Side-chain swaps in a minibinder against PhnC

A helical methionine sat in the midst of the site studied here, with histidines nearby and arginines around the rim. The site belonged to PhnC, a bacterial phosphate-import ATP-binding protein, and the binder was a 65-residue miniprotein. Nothing was measured: all structures and effects on binding came from computational prediction.

Target sequence: MRYRRNSAVTLAGVDLRVPDGQTVALIGTNGAGKSTLLRCLVRLVEPTDGTITIAGAVVTGASRRALRAIRRDVGFVFQRFHLIPRLSAFHNVVHGAMGRHGNRCAWPATAPASVRTEAMECLARVGLADHAARRVDALSGGQQQRVAIARMLMQRPRIILADEPVASLDPVTAHTVMDLLCAIAAERGVTVIVALHQIDLALRYADRVVGLRNGRVEFDSLMAECDRDRLDAVYTGAFG

Starting binder sequence: MTLKEQVKIIEKAYKKAIKNNESEEFILTVGGILFQFYYHFDTDEISKLFKEYEKEYEKWKKENQ

Modelled complex:
């Protein structure tokens, strides 16, 4: 896959295959191409070259109708346009059903009763049933991330893409949120690709680590086959 | 209410928010709703509107920081 744009970061010759159910950590400095890679996977950013296949469906060149079908299987947790601050946790979560149930899920009042019930179940799964009516901007950062996870669960995704989902959280809260995300992924057999700044989180939560530098894959290894020193080299450029 | 009608309501809210120099939180609220429509429905109209919003939001952010 390749991406060319009129700004600083270009992906060049990324070749990546992710087995079903694997948790992959993307590591690297800011500007290494992590966010661009994730956005290209669902064509929030258009790749200039290459082929992207998700769950057997070709994403590159797909019609808008086909792309919507692919996106129904792909949950996102991104910082930009993450949560809708002035809407309740419940309202944010109901939005996750729009792909499966249509634009009537833009508002809880018009959403089917089954969607409203599922939204409460998803909130309960992330420990926030008692906060359903709270505006997201009144929640802690950790609670906000749990709302984002619940909204993503409403999609019933096969693949989760997360762009630094815990970057703004204190270490204890970050581990709690990562524990929750990974437990849900294992429970549902979901593939995860997560961009992380912190090597300690990659070591703890990922099956595989992919290091990006200057838009290129510098490192791609199973976590069982690498150690902290190899991961640190991604940030120093000391790959021999 | 049709998808087209909902999108027009969102478009009006977004343009009003930028014009009135509303809080970043309000602009992000409108943008977040628009992104959900873009991600899940992605019609030509919604795609164009979302790209326009992104461009205008970056301009607004630079002017208000």
């Amino acid at each position: 896959m390749r991406y060319r744009r009129n700004s600083a970061v270009t992906l060049a010759g990324v070749d990546l295959r992710v087995p079903d159910g694997q948790t992959v950590a993307l590591i690297g400095t800011n500007g290494a191409g992590k966010s661009t890679l994730l956005r290209c996977l669902v064509r929030l950013v258009e790749p200039t070259d290459g082929t992207i296949t998700i769950a057997g469906a070709v994403v590159t060149g797909a019609s808008r109708r086909a792309l919507r079908a692919i996106r129904r299987d792909v949950g996102f947790v991104f910082q930009r346009f993450h949560l809708i601050p002035r809407l309740s946790a419940f309202h944010n979560v109901v939005h996750g059903a729009m792909g499966r149930h249509g634009n009537r899920c833009a508002w809880p009042a018009t959403a089917p009763a089954s969607v409203r019930t599922e939204a409460m179940e998803c909130l309960a799964r992330v420990g926030l049933a008692d906060h359903a009516a709270r505006r997201v901007d009144a929640l802690s950062g950790g609670q906000q991330q749990r709302v984002a996870i619940a909204r993503m669960l409403m999609q019933r995704p096969r693949i989760i893409l997360a762009d630094e989902p815990v970057a703004s959280l204190d270490p204890v809260t970050a581990h709690t949120v990562m524990d929750l995300l990974c437990a849900i992924a294992a429970e549902r057999g979901v593939t995860v690709i997560v961009a992380l700044h912190q090597i300690d989180l990659a070591l703890r939560y990922a099956d595989r680590v992919v290091g990006l530098r200057n838009g290129r894959v510098e490192f791609d290894s199973l976590m069982a086959e690498c150690d902290r020193d190899r991961l640190d080299a991604v940030y120093t450029g000391a790959f021999g | 209410m049709t998808l087209k009608e909902q999108v027009k309501i969102i478009e009006k809210a977004y343009k009003k928010a930028i014009k009135n120099n509303e809080s970043e939180e309000f602009i992000l609220t409108v943008g977040g709703i628009l992104f959900q429509f873009y991600y899940h429905f992605d019609t030509d109209e919604i795609s164009k509107l979302f790209k326009e919003y992104e461009k205008e939001y970056e301009k607004w952010k630079k002017e208000n920081q």

The binder's second helix supplied most of the initial interface, running from the target's Arg86 loop past Met98 toward Arg71. The starting binder served as the best design so far until another displaced it.

1. Here Q6F+D42Y was examined. The binder's Gln6 had hydrogen-bonded to target Asn103, and its Asp42 had formed salt bridges with target Arg64 and Arg71. Predicted binding was diminished. Phe6 lay against the target's Trp107, and Tyr42 against its Arg64 and Leu67. Aromatic packing apparently did not repay the lost polar bonds, although neither swap was tested alone.

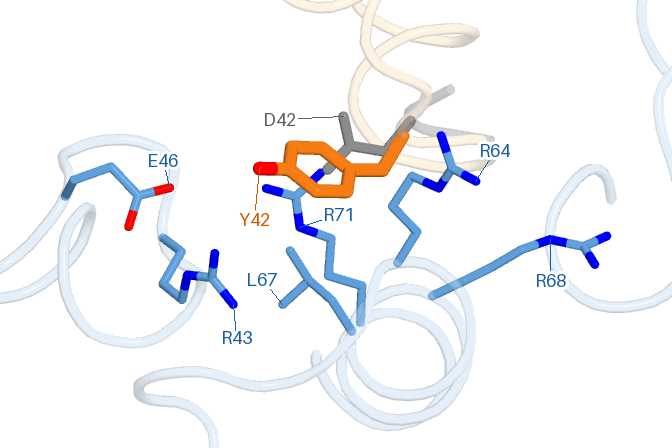
D42Y near target Arg64, Leu67 and Arg71, with the old side chain in gray, the new one in orange and target residues in blue. Each close-up shows one of several predicted models, with close polar atoms joined by dashes; the discussion ignores those that don't recur across predictions.

2. T29D altered a binder threonine that rested on target Ile84 and Arg86 and hydrogen-bonded to the Arg86 backbone. When introduced, it had essentially no effect on predicted binding. Asp29 kept those contacts and added a salt bridge to Arg86. Losses elsewhere, including the bond from binder Ser23 to that arginine, may have cancelled the gain.

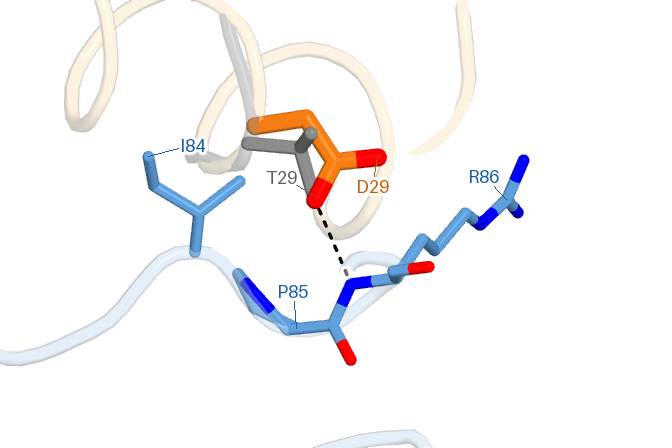
T29D beside target Ile84, Pro85 and Arg86.

3. G32A+F37Y changed the binder's Gly32, which grazed target Phe81 and Ile84, and its Phe37, which lay on target Met98 and Ala106. After these swaps, the binder was predicted to hold on more loosely than the best design so far. Ala32 met Phe81, but Tyr37 lost Ala106, and binder Phe26 came away from target Arg86. Either the added methyl or a hydroxyl on a nonpolar patch could have disturbed the fit.

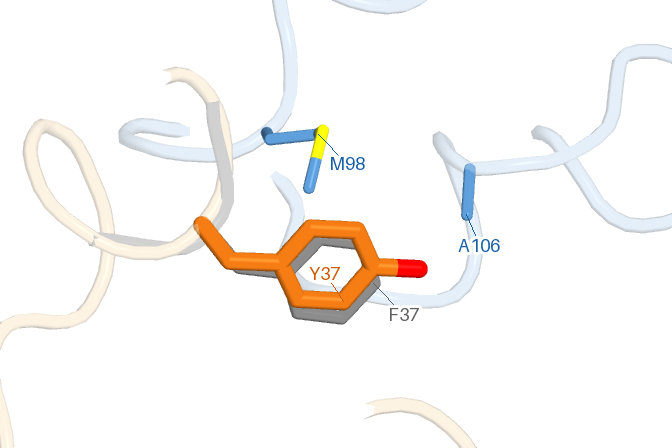
F37Y beside target Met98 and Ala106.

4. F35E+E58D replaced the binder's Phe35, which sat against target Leu44 and Phe81, and its Glu58, which paired with target Arg80. Following these swaps, the target was expected to be bound far worse. Glu35 found the target's Arg39 and His82, while the shorter Asp58 made no lasting contact. The new polar bonds were probably poor compensation for the lost hydrophobic packing and the Arg80 salt bridge.

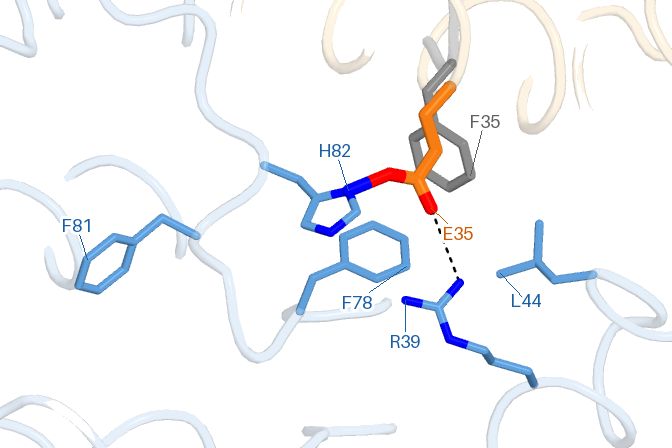
F35E among target Arg39, Leu44, Phe81 and His82.

5. F26L+F37L+E54R involved the binder's Phe26, on target Arg86, its Phe37, on Met98 and Ala106, and its Glu54, on Phe81. Judged against the best design so far, this variant's predicted hold was much looser. The binder could not be placed reliably, so no new contacts could be read. Removing aromatic surface and adding positive charge near an arginine-rich site were both plausible causes.

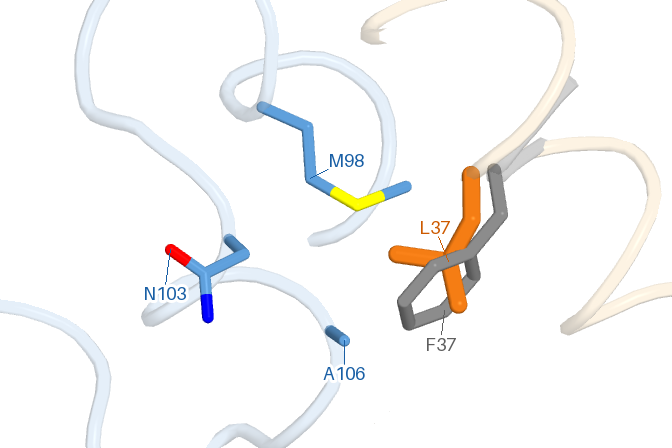
F37L near target Met98, Asn103 and Ala106.

6. Here D42Y+T43R+E58Y was examined. The binder's Asp42 had paired with target Arg64 and Arg71, its Thr43 had brushed Arg64, and its Glu58 had paired with Arg80. Computed binding was greatly diminished. Tyr42 leaned on the target's Arg64, Leu67 and Arg71, Arg43 of the binder found no stable partner, and Tyr58 scarcely reached Arg80. Trading salt bridges for extra positive charge probably suited this basic surface poorly.

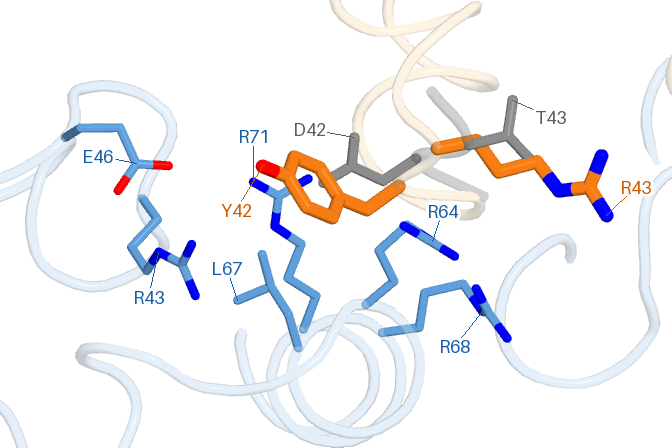
D42Y+T43R near target Arg64, Leu67, Arg68 and Arg71.

7. Q6R+S23K+F35Y replaced the binder's Gln6 and Ser23, hydrogen-bonded to target Asn103 and Arg86 respectively, and its Phe35, which covered target Leu44 and Phe81. When introduced, the combination severely impaired predicted binding. No trustworthy arrangement of the complex emerged. Repulsion between the new cations and the target's arginines was one possibility, but the added hydroxyl could not be excluded.

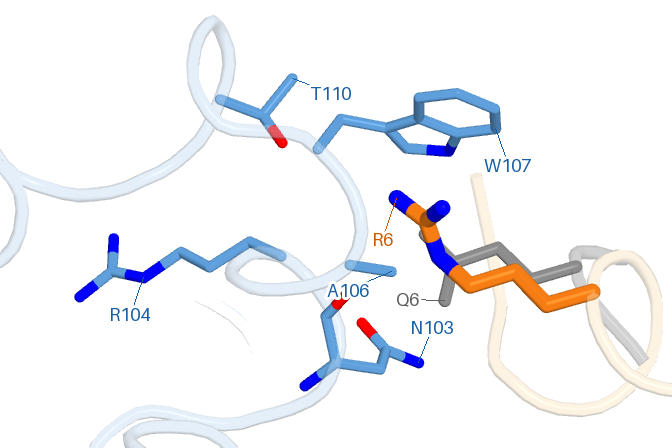
Q6R near target Asn103, Arg104 and Trp107.

8. F26E+H40F changed the binder's Phe26, which lay along target Arg86, and its His40, which touched target Met98, Gly99 and Gln155 and hydrogen-bonded to the Gly99 backbone. After these swaps, the binder was predicted to hold on more tightly. Glu26 formed a salt bridge with Arg86, and Phe40 kept the histidine's neighbours without its hydrogen bond. Charge pairing, a less polar ring against methionine, or both may have helped. This became the best design so far.

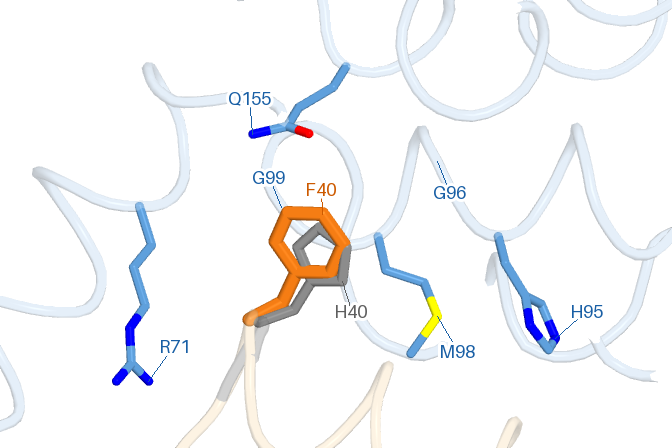
H40F among target His95, Met98, Gly99 and Gln155.

9. T29D was made again, now with Glu26 in the binder, where Thr29 still contacted target Ile84 and Arg86. Following the swap, the target was expected to be bound worse. Asp29 again formed a salt bridge with Arg86, while binder Ile33 shifted from target Leu87 toward His95. Because this swap had been neutral earlier, a second carboxylate one turn from Glu26 may have competed for the same arginine.

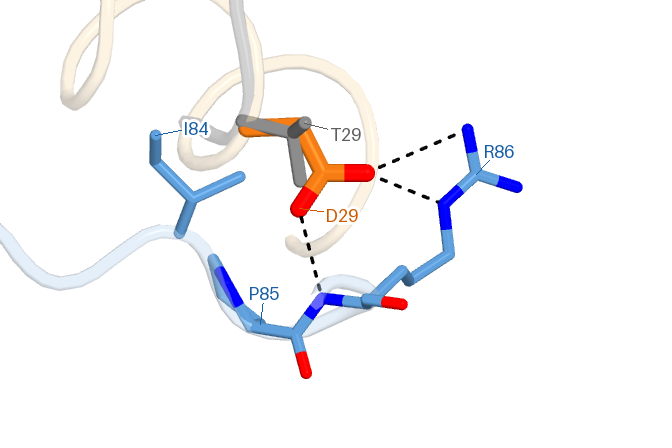
T29D next to target Ile84, Pro85 and Arg86.

10. M1S replaced the binder's first residue, whose backbone hydrogen-bonded to target Asn103. Judged against the best design so far, the variant's modelled hold was neither firmer nor looser. Ser1 only skimmed Asn103, suggesting that this terminal contact mattered little. Met1 was retained.

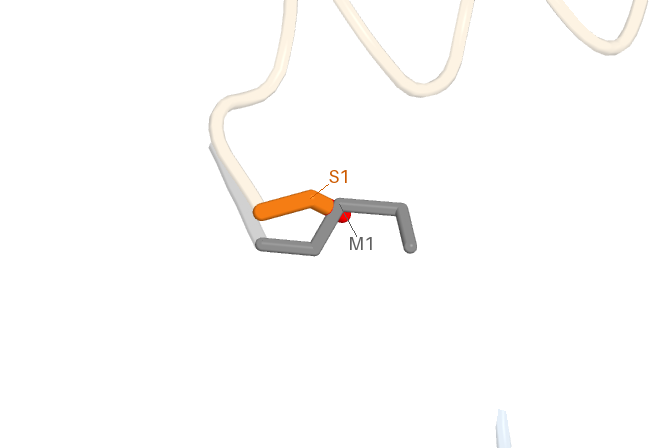
M1S, with no target residue close enough to be drawn.

11. Here I33W was examined, at a binder position where isoleucine had touched target Ile84 and Leu87. Predicted binding was enhanced. Trp33 kept both partners and reached the target's His91, His95, Ala106 and Trp107. The broad indole ring apparently filled a hollow of aliphatic and aromatic side chains that isoleucine had left partly empty. The swap was carried forward into the best design so far.

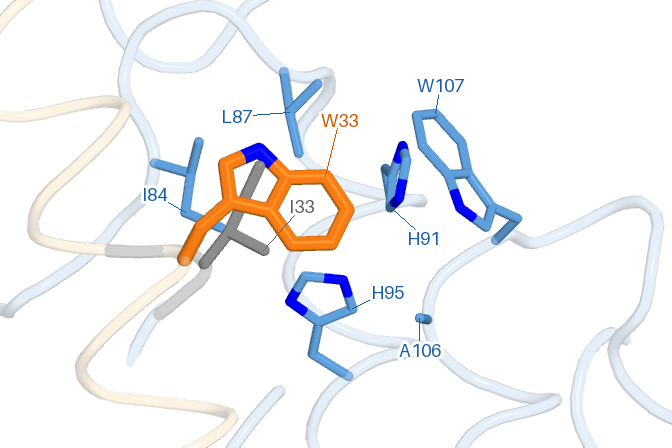
I33W among target Ile84, Leu87, His91, His95, Ala106 and Trp107.

12. W33L+Q36E+Y38Q altered the binder's Trp33, in that hollow, its Gln36, against target His95, Met98 and Arg151, and its Tyr38, which lay on target Leu44 and bonded to Arg71 through the backbone. When introduced, these swaps sharply impaired predicted binding. Leu33 reached only Ile84, and Gln38 kept the backbone bond but lost Leu44. Glu36 gained a salt bridge to Arg151, which seemingly could not offset the missing aromatic packing.

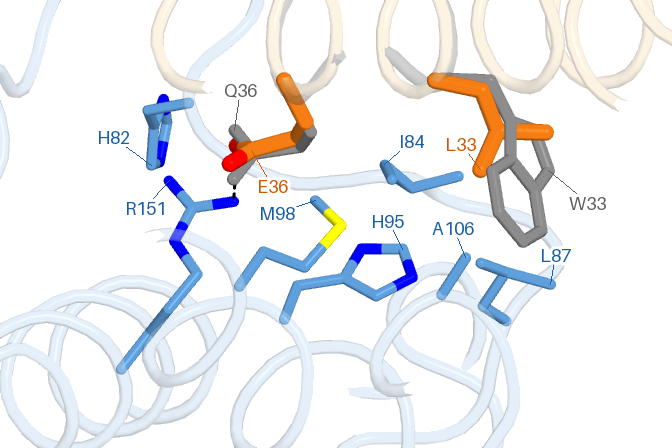
W33L+Q36E near target Ile84, Leu87, His95, Met98 and Arg151.

13. Y39D+F40S+T43D replaced the binder's Tyr39, which touched target Val42 and Arg71 and hydrogen-bonded to the Val74 backbone, its Phe40, on Met98, Gly99 and Gln155, and its Thr43, at the fringe of Arg64. After these swaps, the binder was predicted to hold on far more loosely. Its position on the target was too uncertain to assign contacts. Added negative charge was probably no substitute for the adjacent rings.

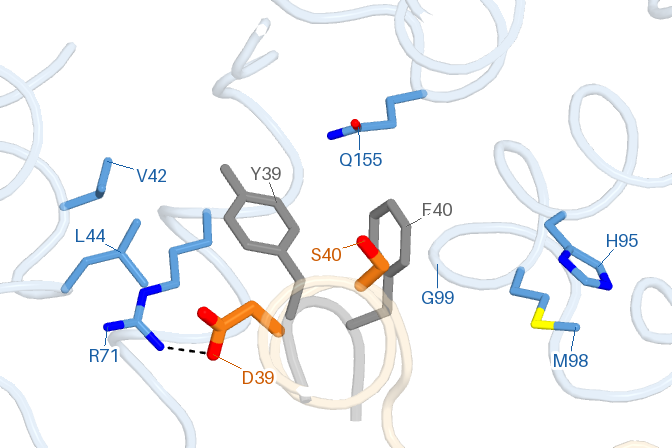
Y39D+F40S near target Val42, Arg71, Met98 and Gln155.

14. E25V+E26L+Y39F changed the binder's Glu25, by then only loosely near target Pro85 and Arg86, its Glu26, paired with Arg86, and its Tyr39, bonded to the Val74 backbone. Following these swaps, the target was expected to be bound worse. Val25 and Leu26 both rested on Arg86 without pairing with its charge. Phe39 stayed on target Val42 and Arg71 but lacked the hydroxyl for Val74. Either polar loss could have accounted for the decline.

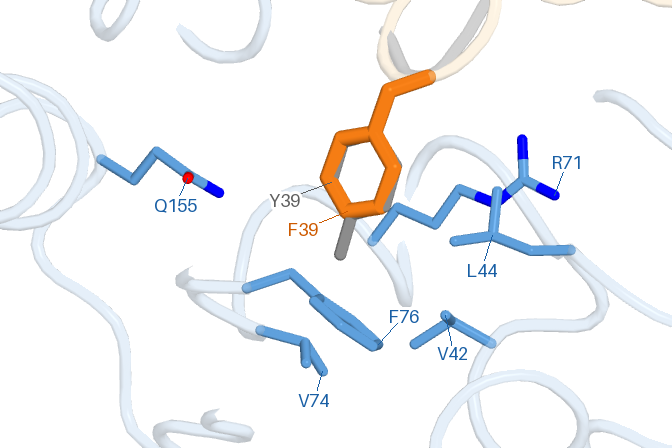
Y39F among target Val42, Arg71, Val74 and Phe76.

15. G32M put a long side chain on a binder glycine that made only glancing contact with target His82, Leu83 and Ile84. Judged against the best design so far, the variant's computed hold was looser. Met32 pressed on these same residues, so the added contacts did not explain the result. Since the design containing Ala32 had also fared worse, the helix may have had little room here.

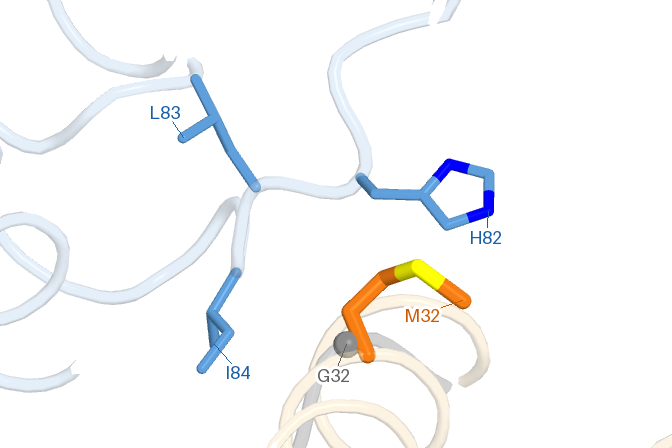
G32M beside target His82, Leu83 and Ile84.

16. Here L28S+F40L+D42E was examined. The binder's Leu28 had touched target Pro85, its Phe40 had touched Met98, Gly99 and Gln155, and its Asp42 had engaged Arg64, Arg68 and Arg71. Predicted binding was greatly diminished. Ser28 remained by Pro85, Leu40 lost Gln155, and Glu42 kept a salt bridge only to Arg71. Binder Thr29 also let go of target Arg86, suggesting that the helix had settled less snugly, though no single swap could be blamed.

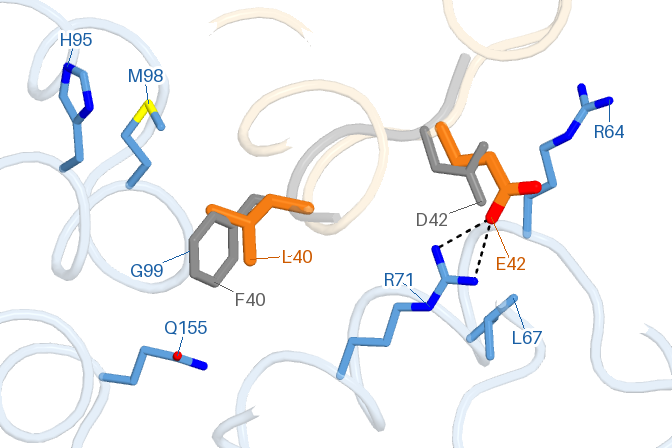
D42E+F40L near target Arg64, Arg71, Met98 and Gln155.

17. V7I+D42N+D44E changed the binder's Val7, which had no regular target partner, its Asp42, salt-bridged to target Arg64 and Arg71, and its Asp44, salt-bridged to Arg64. When introduced, the combination improved predicted binding. Ile7 stayed out of contact, Asn42 hydrogen-bonded to Arg71 and the Arg64 backbone, and Glu44 lay against Arg64. Binder Ser47 gained a bond to Arg64, and binder Phe40 reached target Gly96. Well-placed hydrogen bonds may have served better than the salt bridges, but the swaps were not separated. All were kept.

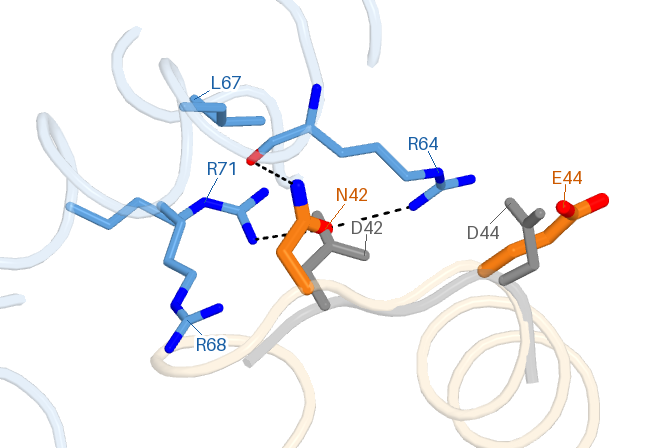
D42N+D44E near target Arg64, Leu67, Arg68 and Arg71.

The best design overall was design 17, which carried V7I+F26E+I33W+H40F+D42N+D44E. It was predicted to bind far better than the starting binder, with a confidently modelled interface.

Final binder sequence: MTLKEQIKIIEKAYKKAIKNNESEEEILTVGGWLFQFYYFFNTEEISKLFKEYEKEYEKWKKENQ

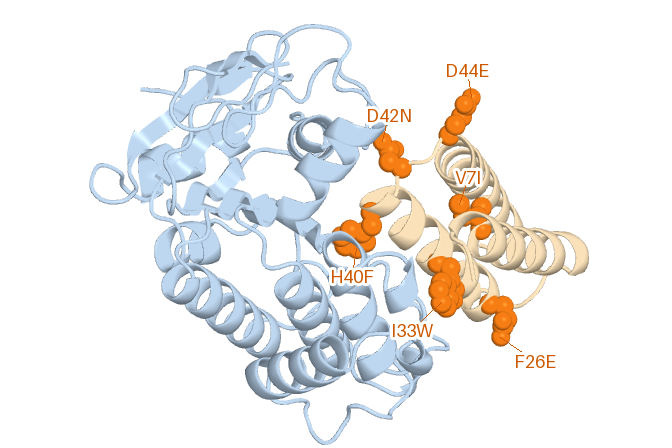
The whole final complex, with the target in pale blue, the binder in pale orange and side chains that differ from the start as orange spheres.

For this target, the predictions favored an aromatic face on the binder's second helix. The clearest preference, shown by a lone swap, was tryptophan at binder position 33, spanning the target's hollow from Ile84 and Leu87 to Trp107. Grouped swaps supported phenylalanine at binder positions 37 and 40 around target Met98, and the binder's Phe35 and Tyr38 on target Leu44. They also supported tyrosine at binder position 39, whose hydroxyl could reach the target's Val74 backbone.

At the rim, the predictions favored glutamate at binder position 26 and neutral threonine at 29 for target Arg86, and glutamine at 6 for target Asn103. Near the target's Arg64 and Arg71, they favored a short polar residue at binder position 42, where the asparagine of the best design showed that a charge was not required. They weighed against shrinking the central rings, adding a side chain at binder Gly32, placing a second acid at position 29 and, less directly, adding positive charge. A new salt bridge did not by itself ensure better predicted binding.